User: The target is U6 snRNA-associated Sm-like protein LSm5: MEGSLLPLELVDKCIGSRIHIIMKSSDKEIVGTLLGFDDFVNVVLEDVTEFEMTPEGRRITKLDEILLNGNNIAMLIPGGEGPEV

The starting design is a 92-residue minibinder: PEIIILMFFGDDPEENKKIIKRFAEILANAEPEEMLQILEGFKRSAKLIEEDHRKFLIEQIEKVIEKAKKEKKKDREERLKVLKEILEVIRQ

Modelled complex:
């Protein structure tokens, strides 16, 4: 029924790794170390760099830990430092 | 730990296209080691990509490959090899 590949099993394999997240709005991207997640793919990241594209230019924010709502996540991508790192 | 690629696109086709274009930029600027991580991610997750998004992603990666053929980077052949493998995995 659920195919041969379960998304949460794949996310579990990423714990401890740097991941690059593209948000559904496409204007925000987040890079951080995956600490954990839940059944709804809400994720906790540490050592976070947030990239936001605004009409005035790119904004970069550093955060120690964040919780991201899974409803807002469009892509989880391996590795990377994002556009400016 | 193994790294994967997951896609949870919404209902806005234009935003979905922007996201795929942004991914293609990330891929084009990636180092070969990062491209290999992306390849391994798609090996596990390419089956989850919806057909419309898959077609557009293929188109964007084909453009990345063509650009890479024209670039004068020392690891150009390695980049092309990995990019072509990524494309092959996504086409399955």
């Amino acid at each position: 029924m659920e195919g041969s590949l379960l998304p949460l099993e794949l996310v579990d394999k990423c714990i401890g790794s740097r991941i690059h997240i593209i948000m559904k709005s496409s204007d925000k991207e987040i890079v951080g170390t995956l600490l954990g997640f839940d059944d709804f793919v809400n994720v906790v990241l540490e050592d976070v760099t947030e990239f936001e594209m605004t009409p005035e230019g790119r904004r970069i924010t550093k955060l120690d830990e964040i919780l991201l709502n899974g409803n807002n996540i469009a892509m989880l991508i391996p590795g990377g430092e994002g556009p400016e790192v | 730990p193994e790294i994967i690629i997951l896609m949870f696109f919404g209902d806005d086709p234009e935003e979905n296209k922007k996201i795929i274009k942004r991914f293609a930029e990330i891929l084009a600027n990636a180092e070969p080691e990062e491209m290999l991580q992306i390849l391994e991610g798609f090996k596990r997750s390419a089956k989850l990509i919806e057909e419309d998004h898959r077609k557009f992603l293929i188109e964007q990666i084909e453009k990345v490959i063509e650009k890479a053929k024209k670039e004068k980077k020392k690891d150009r052949e390695e980049r092309l090899k990995v990019l072509k493998e990524i494309l092959e995995v996504i086409r399955q």

How does it sit?

Expert: Its N-terminal loop runs along the target, with binder Leu6 and Phe8 making backbone hydrogen bonds to target Leu76 and Ala74. Its first helix rests against target Ile22, Met75 and Ile77, and binder Arg22 forms a salt bridge with target Glu29. All structures and outcomes here are computed, not measured.

User: Binder Ile19 touches target Ile22, Lys24, Ser26, Ala74 and Met75, Arg22 makes that salt bridge, and second-helix Lys47 grazes target Ser4. Is Ile19Trp with Arg22His and Lys47Thr bad news for binding?

Expert: Yes, predicted binding suffers, and no reliable pose emerges. Crowding by tryptophan or a lost salt bridge could be responsible.

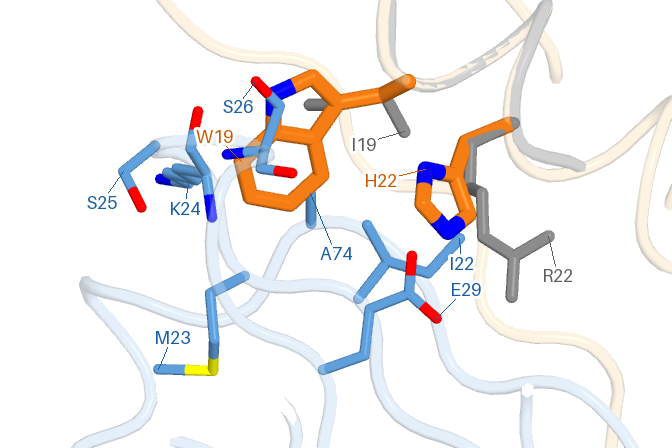
Ile19Trp and Arg22His overlaid on the earlier pose near target Ile22 and Glu29, with old side chains gray, new ones orange and target residues blue. The close-ups each come from a single predicted structure, whose polar contacts are dashed; the text counts only contacts that most of the models share.

User: The loop's Phe8 lies against target Ile73 and Leu76. Does Phe8Asn improve or worsen binding?

Expert: It greatly improves predicted binding, making this mutant the running best. Asparagine gives up that packing but keeps the backbone bond, and binder Glu15 gains a hydrogen bond to target Ser26's backbone. A compact polar residue may let the loop settle better.

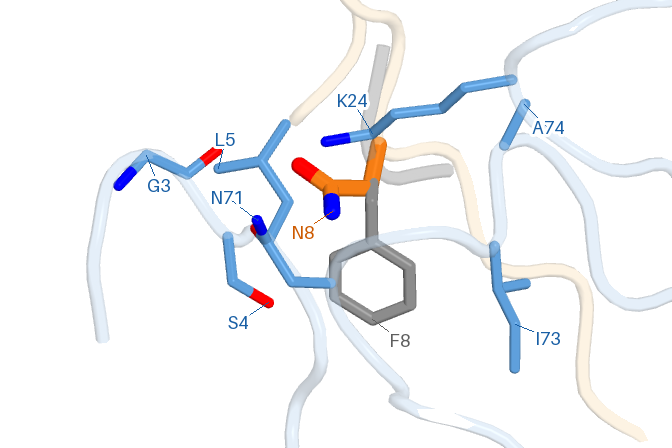
Phe8Asn beside target Ile73 and Ala74.

User: First-helix Phe23 covers target Met75 and Ile77. Does the Phe23Gly mutant bind more tightly than the running best?

Expert: No, modelled binding is far weaker. Glycine hardly reaches target Met75, and binder Leu6 loses its backbone bond. The ring probably both buries hydrophobic surface and supports the loop.

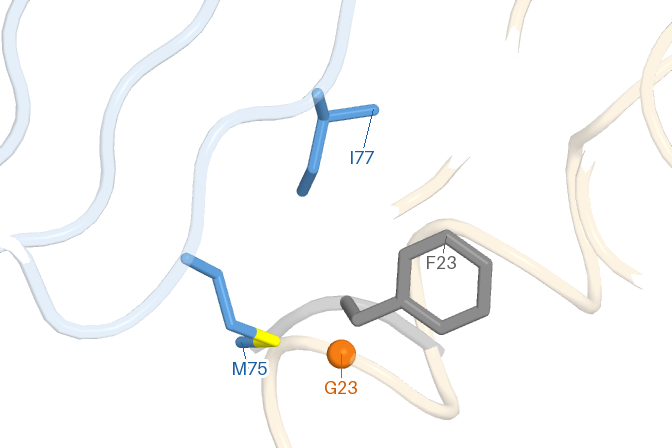
Phe23Gly beside target Met75 and Ile77.

User: Binder Ile4 contacts target Leu10 and Cys14, Asn8 bonds to target Ala74, and third-helix Lys63 has no lasting contact. Do Ile4Gly, Asn8Ile and Lys63Glu improve complementarity?

Expert: No, computed binding worsens. Binder Ile8 keeps the backbone bond, but Gly4 only brushes target Leu76. Lost hydrophobic packing is a plausible cause, though no change is isolated.

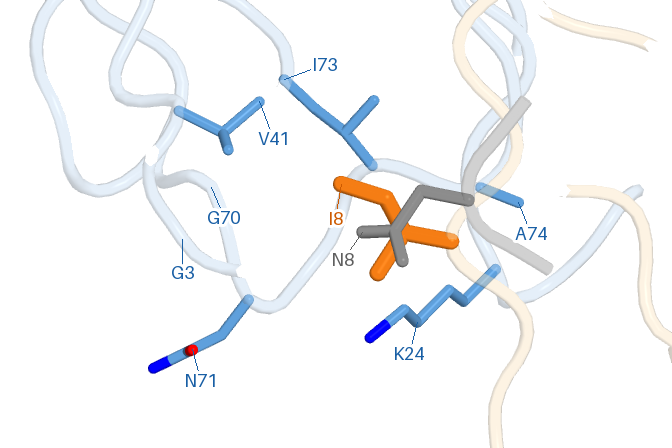
Asn8Ile near target Ile73 and Ala74.

User: Binder Ile3 and second-helix Gln37 both meet target Pro78. Are Ile3Tyr and Gln37Lys, with Ile4Val by target Leu10 and Cys14, likely to make the binder stickier?

Expert: Yes, it is predicted to be stickier, and all three carry forward. Each keeps its partners, and binder Ile38 gains contact with target Ile77. The fit may be subtly better, but the contacts don't reveal which change matters.

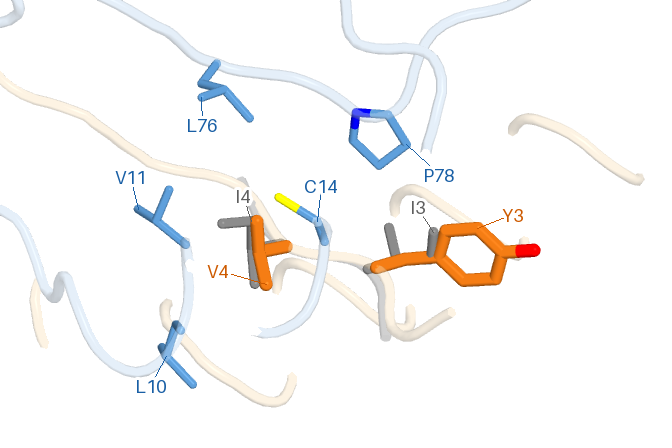
Ile4Val and Ile3Tyr near target Leu10, Cys14 and Pro78.

User: Binder Leu6 nestles among target Leu6, Pro7, Val11 and Leu76, while binder Asn8 and Ile19 both meet target Ala74. Are Leu6Tyr, Asn8Ile and Ile19Val bad news?

Expert: Yes, expected binding suffers. Binder Ile8 reaches target Ser4, but tyrosine loses packing against target Val11 and Leu76, and valine loses target Lys24. The original leucine and isoleucine may fill their sites better.

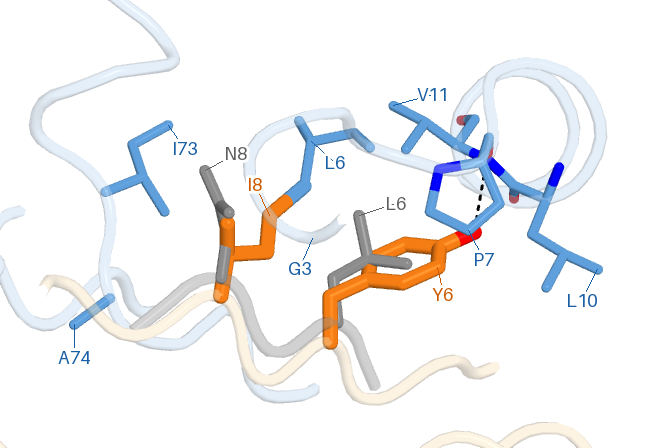
Leu6Tyr and Asn8Ile near target Pro7, Val11 and Ala74.

User: The loop's Glu2 leans on target Lys13 and shares a backbone hydrogen bond with it. Does Glu2Ile improve or worsen binding?

Expert: It sharply worsens predicted binding. Isoleucine still touches the lysine, but the hydrogen bond disappears. Glutamate's negative charge probably helps hold this end of the loop against the positive lysine.

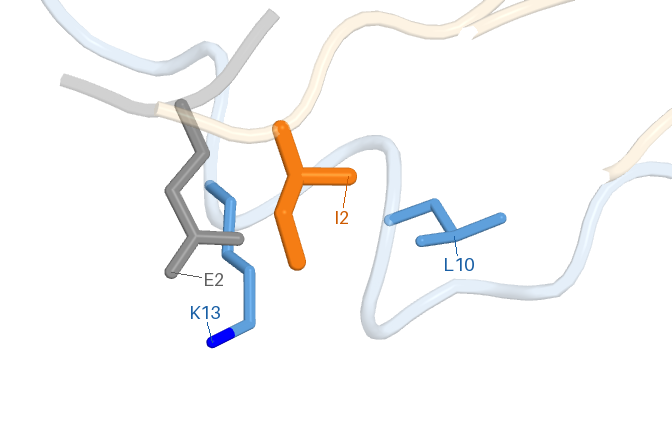
Glu2Ile beside target Leu10 and Lys13.

User: First-helix Glu15 hydrogen-bonds to target Ser26, and second-helix Glu34 skims target Pro78, Gly79 and Gly80. Does the mutant with Glu15Leu and Glu34Leu bind more tightly?

Expert: Yes, modelled binding is tighter, and both changes join the running best. Binder Leu15 loses the hydrogen bonds, while Leu34 settles onto target Pro78 and Gly79, and binder Pro1, Ile5 and Lys18 gain contacts. Added nonpolar packing may outweigh the lost bonds.

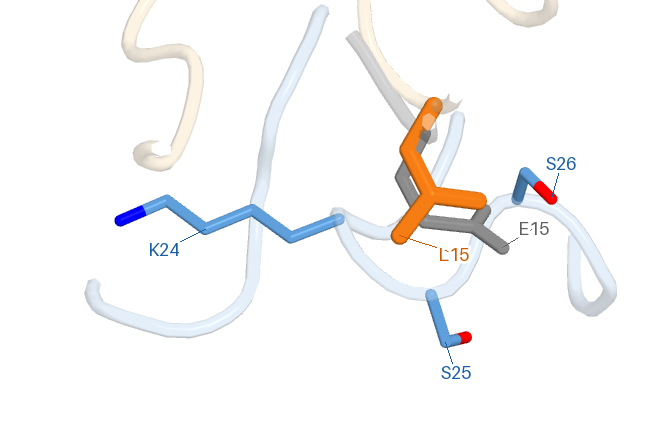
Glu15Leu beside target Lys24, Ser25 and Ser26.

User: Binder Pro1 touches target Gly16 and Ser17, Ile5 touches target Ile77 and Pro78, and Ile19 sits against target Ile22 and Met75. Do Pro1Trp, Ile5Trp and Ile19Tyr improve complementarity?

Expert: No, computed binding worsens greatly and the pose shifts. Tyrosine bonds to target Lys24's backbone but leaves target Ile22 and Met75. Binder Trp1 moves toward target Val41, and Glu2 loses target Lys13. Together, these rings may be too bulky.

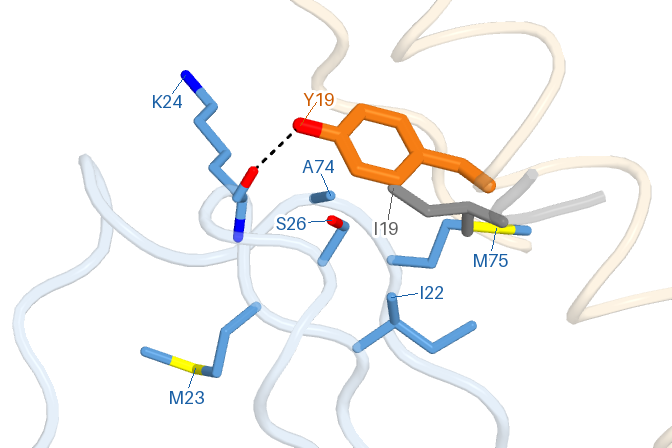
Ile19Tyr among target Ile22, Lys24 and Met75.

User: Second-helix Leu48 just reaches target Pro7 and Leu10. Is Leu48Arg likely to make the binder stickier?

Expert: No, predicted binding is about the same, so leucine stays. Arginine packs more closely against both residues, but the cost of partly burying a charge may cancel any gain.

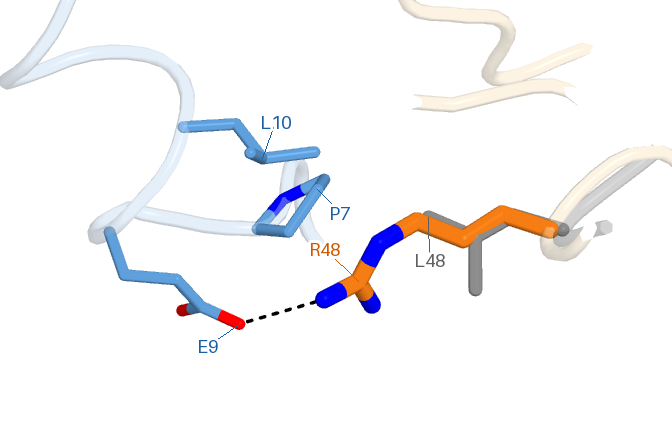
Leu48Arg near target Pro7, Glu9 and Leu10.

User: Returning to the binder positions by target Gly16, Ile77 and Ile22, are Pro1Ile, Ile5Glu and Ile19Thr bad news?

Expert: Yes, expected binding suffers badly, with no dependable pose to inspect. Making two hydrophobic contact residues polar is a likely liability.

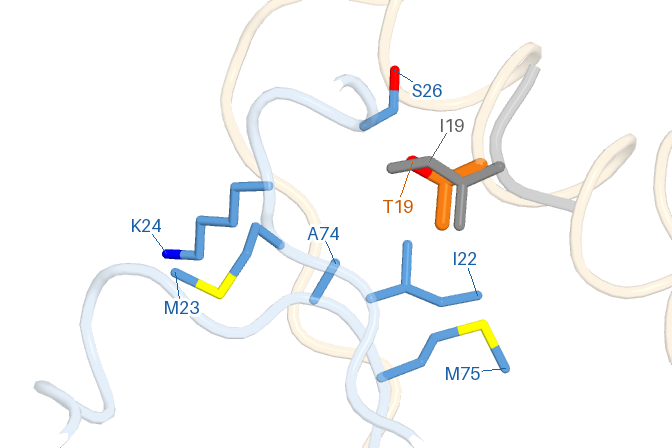
Ile19Thr with target Ile22, Ala74 and Met75.

User: Binder Glu2 now also forms a salt bridge with target Lys13, and Phe23 still covers target Met75 and Ile77. Do Glu2Trp and Phe23Asn improve or worsen binding?

Expert: They severely worsen predicted binding, and the binder cannot be placed reliably. Losing both the charge and the hydrophobic cover probably hurts, as the single changes at these positions suggest.

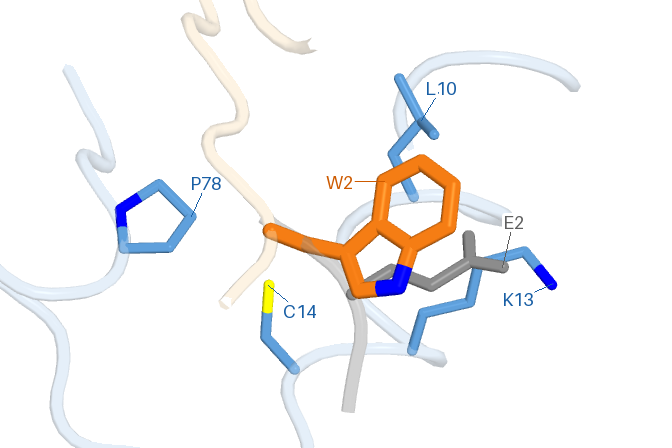
Glu2Trp with target Lys13 and Cys14.

User: Binder Ile5 rests on target Ile77 and Pro78, and Asn8 now touches target Leu6. Does the mutant with Ile5Phe and Asn8Phe bind more tightly?

Expert: No, modelled binding is much weaker. Binder Phe5 meets target Met75 and Ile77, and Phe8 meets target Val41, Ile73, Ala74 and Leu76. Yet the pose shifts and binder Glu2 loses its backbone bond, so local packing may come at the whole loop's expense.

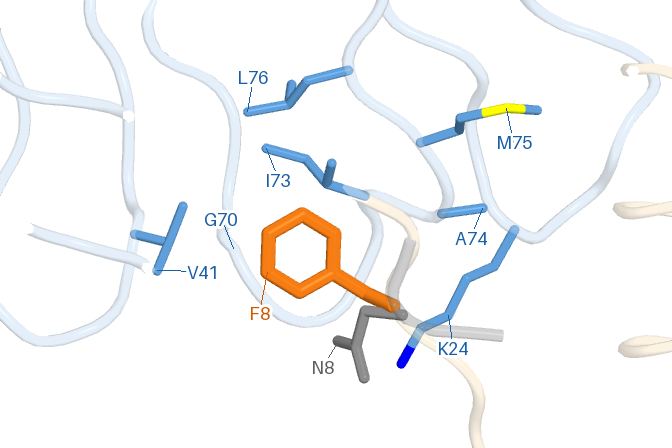
Asn8Phe among target Val41, Ile73 and Leu76.

User: Binder Glu2 holds target Lys13, Val4 contacts target Leu10 and Cys14, and Asn8 bonds to target Ala74. Do Glu2Pro, Val4Ala and Asn8Gly improve complementarity?

Expert: No, computed binding falls steeply. Glycine keeps the backbone bond, but the pose shifts, proline moves to target Cys14 and Pro78, and alanine loses valine's partners. Proline lacks both a charge and a backbone NH, which may loosen the loop's attachment.

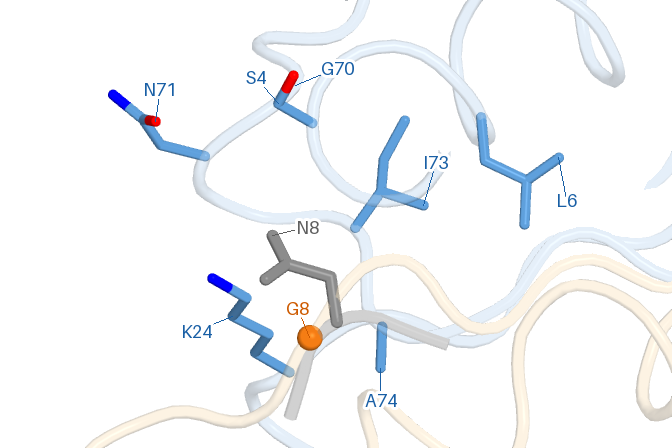
Asn8Gly near target Leu6 and Ala74.

User: Binder Asn8 adjoins target Leu6 and Ala74, and second-helix Ser45 grazes target Leu10. Are Asn8Lys and Ser45Gln likely to make the binder stickier?

Expert: No, it is predicted to be far less sticky. Glutamine packs against target Leu10, but the new lysine lies near target Lys24, and binder Glu2 loses its backbone bond. Charge repulsion or glutamine's bulk could contribute.

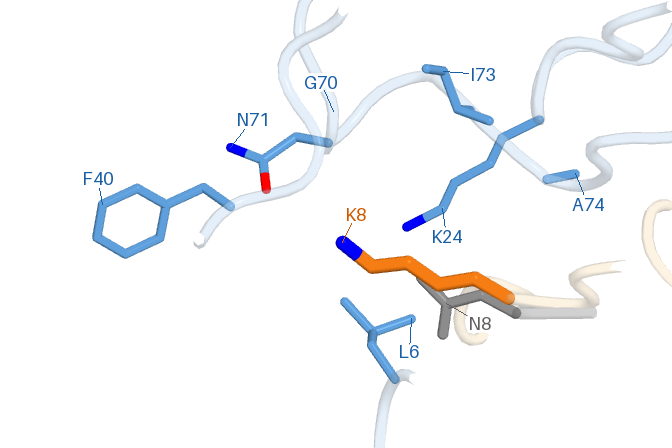
Asn8Lys near target Leu6, Lys24 and Ala74.

User: Binder Pro1, Glu2 and Val4 line target Leu10, Lys13, Cys14, Gly16 and Ser17. Are Pro1Glu, Glu2Pro and Val4Ala bad news?

Expert: Yes, expected binding suffers. The new glutamate only skims target Ser17, proline touches target Lys13 without the hydrogen bond or salt bridge, and alanine loses target Cys14. The loop's tip probably loosens.

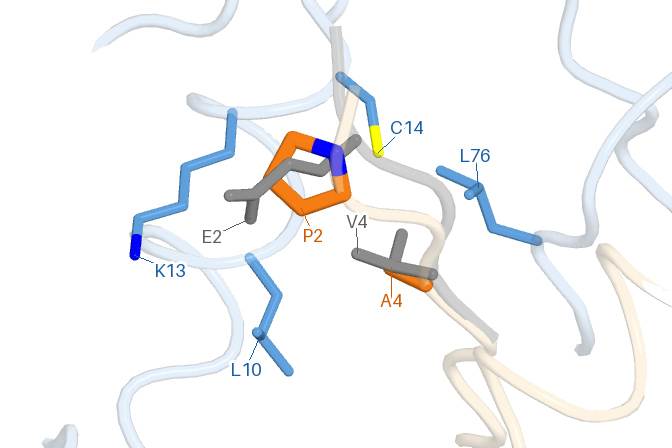
Val4Ala and Glu2Pro near target Leu10, Lys13 and Cys14.

User: Binder Leu6 contacts target Leu6, Pro7, Leu10, Val11 and Leu76, Asn8 bonds to target Ala74, and Leu15 brushes target Ser26. Do Leu6Met, Asn8Lys and Leu15Glu improve or worsen binding?

Expert: They worsen predicted binding. Glutamate regains its bonds to target Ser26 and lysine keeps the backbone bond, but methionine packs only against target Ile73 and Leu76. Losing leucine's branched fit may contribute.

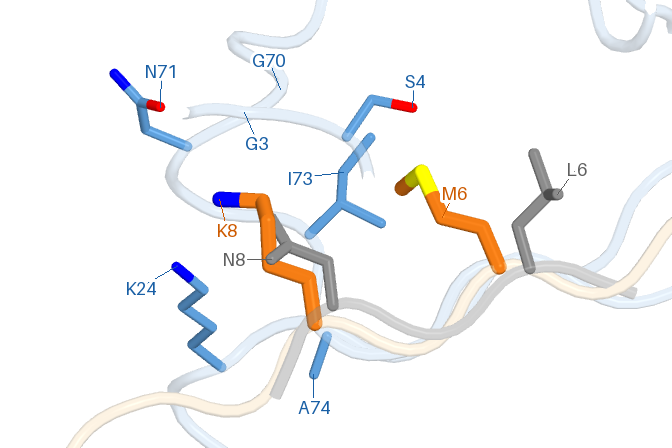
Leu6Met and Asn8Lys near target Lys24, Ile73 and Ala74.

User: Which design is best overall?

Expert: The one combining Ile3Tyr, Ile4Val, Phe8Asn, Glu15Leu, Glu34Leu and Gln37Lys, predicted to bind far better than the start: PEYVILMNFGDDPELNKKIIKRFAEILANAEPELMLKILEGFKRSAKLIEEDHRKFLIEQIEKVIEKAKKEKKKDREERLKVLKEILEVIRQ

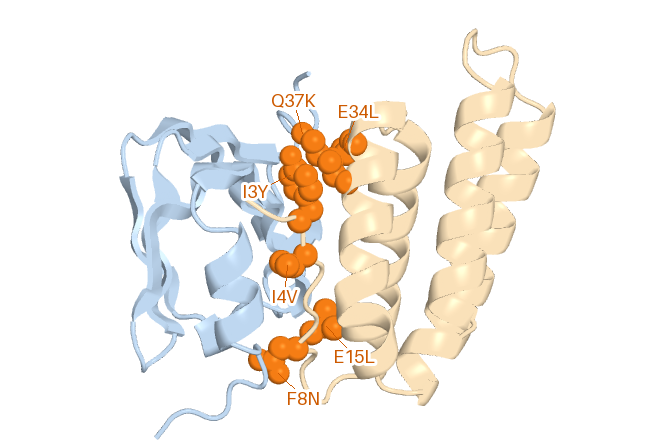
The final complex, with the target pale blue, the binder pale orange and side chains that differ from the start as orange spheres.

User: What does this target want from a binder?

Expert: The predictions favor a loop whose positions 2, 6 and 8 form backbone hydrogen bonds with target Lys13, Leu76 and Ala74. Single changes give the clearest support for glutamate at binder position 2 facing the lysine, asparagine over phenylalanine at 8, and phenylalanine at 23 covering target Met75 and Ile77.

Grouped changes suggest, less firmly, branched hydrophobic residues at binder positions 4, 5, 6 and 19, leucine at 34 by target Pro78, and arginine at 22 opposite target Glu29. The predictions discourage stripping away these side chains, crowding the loop or position 19 with large rings, and placing lysine near target Lys24. Binder Tyr3 shows that a ring can fit, but extra contacts seem worth little when the loop is displaced.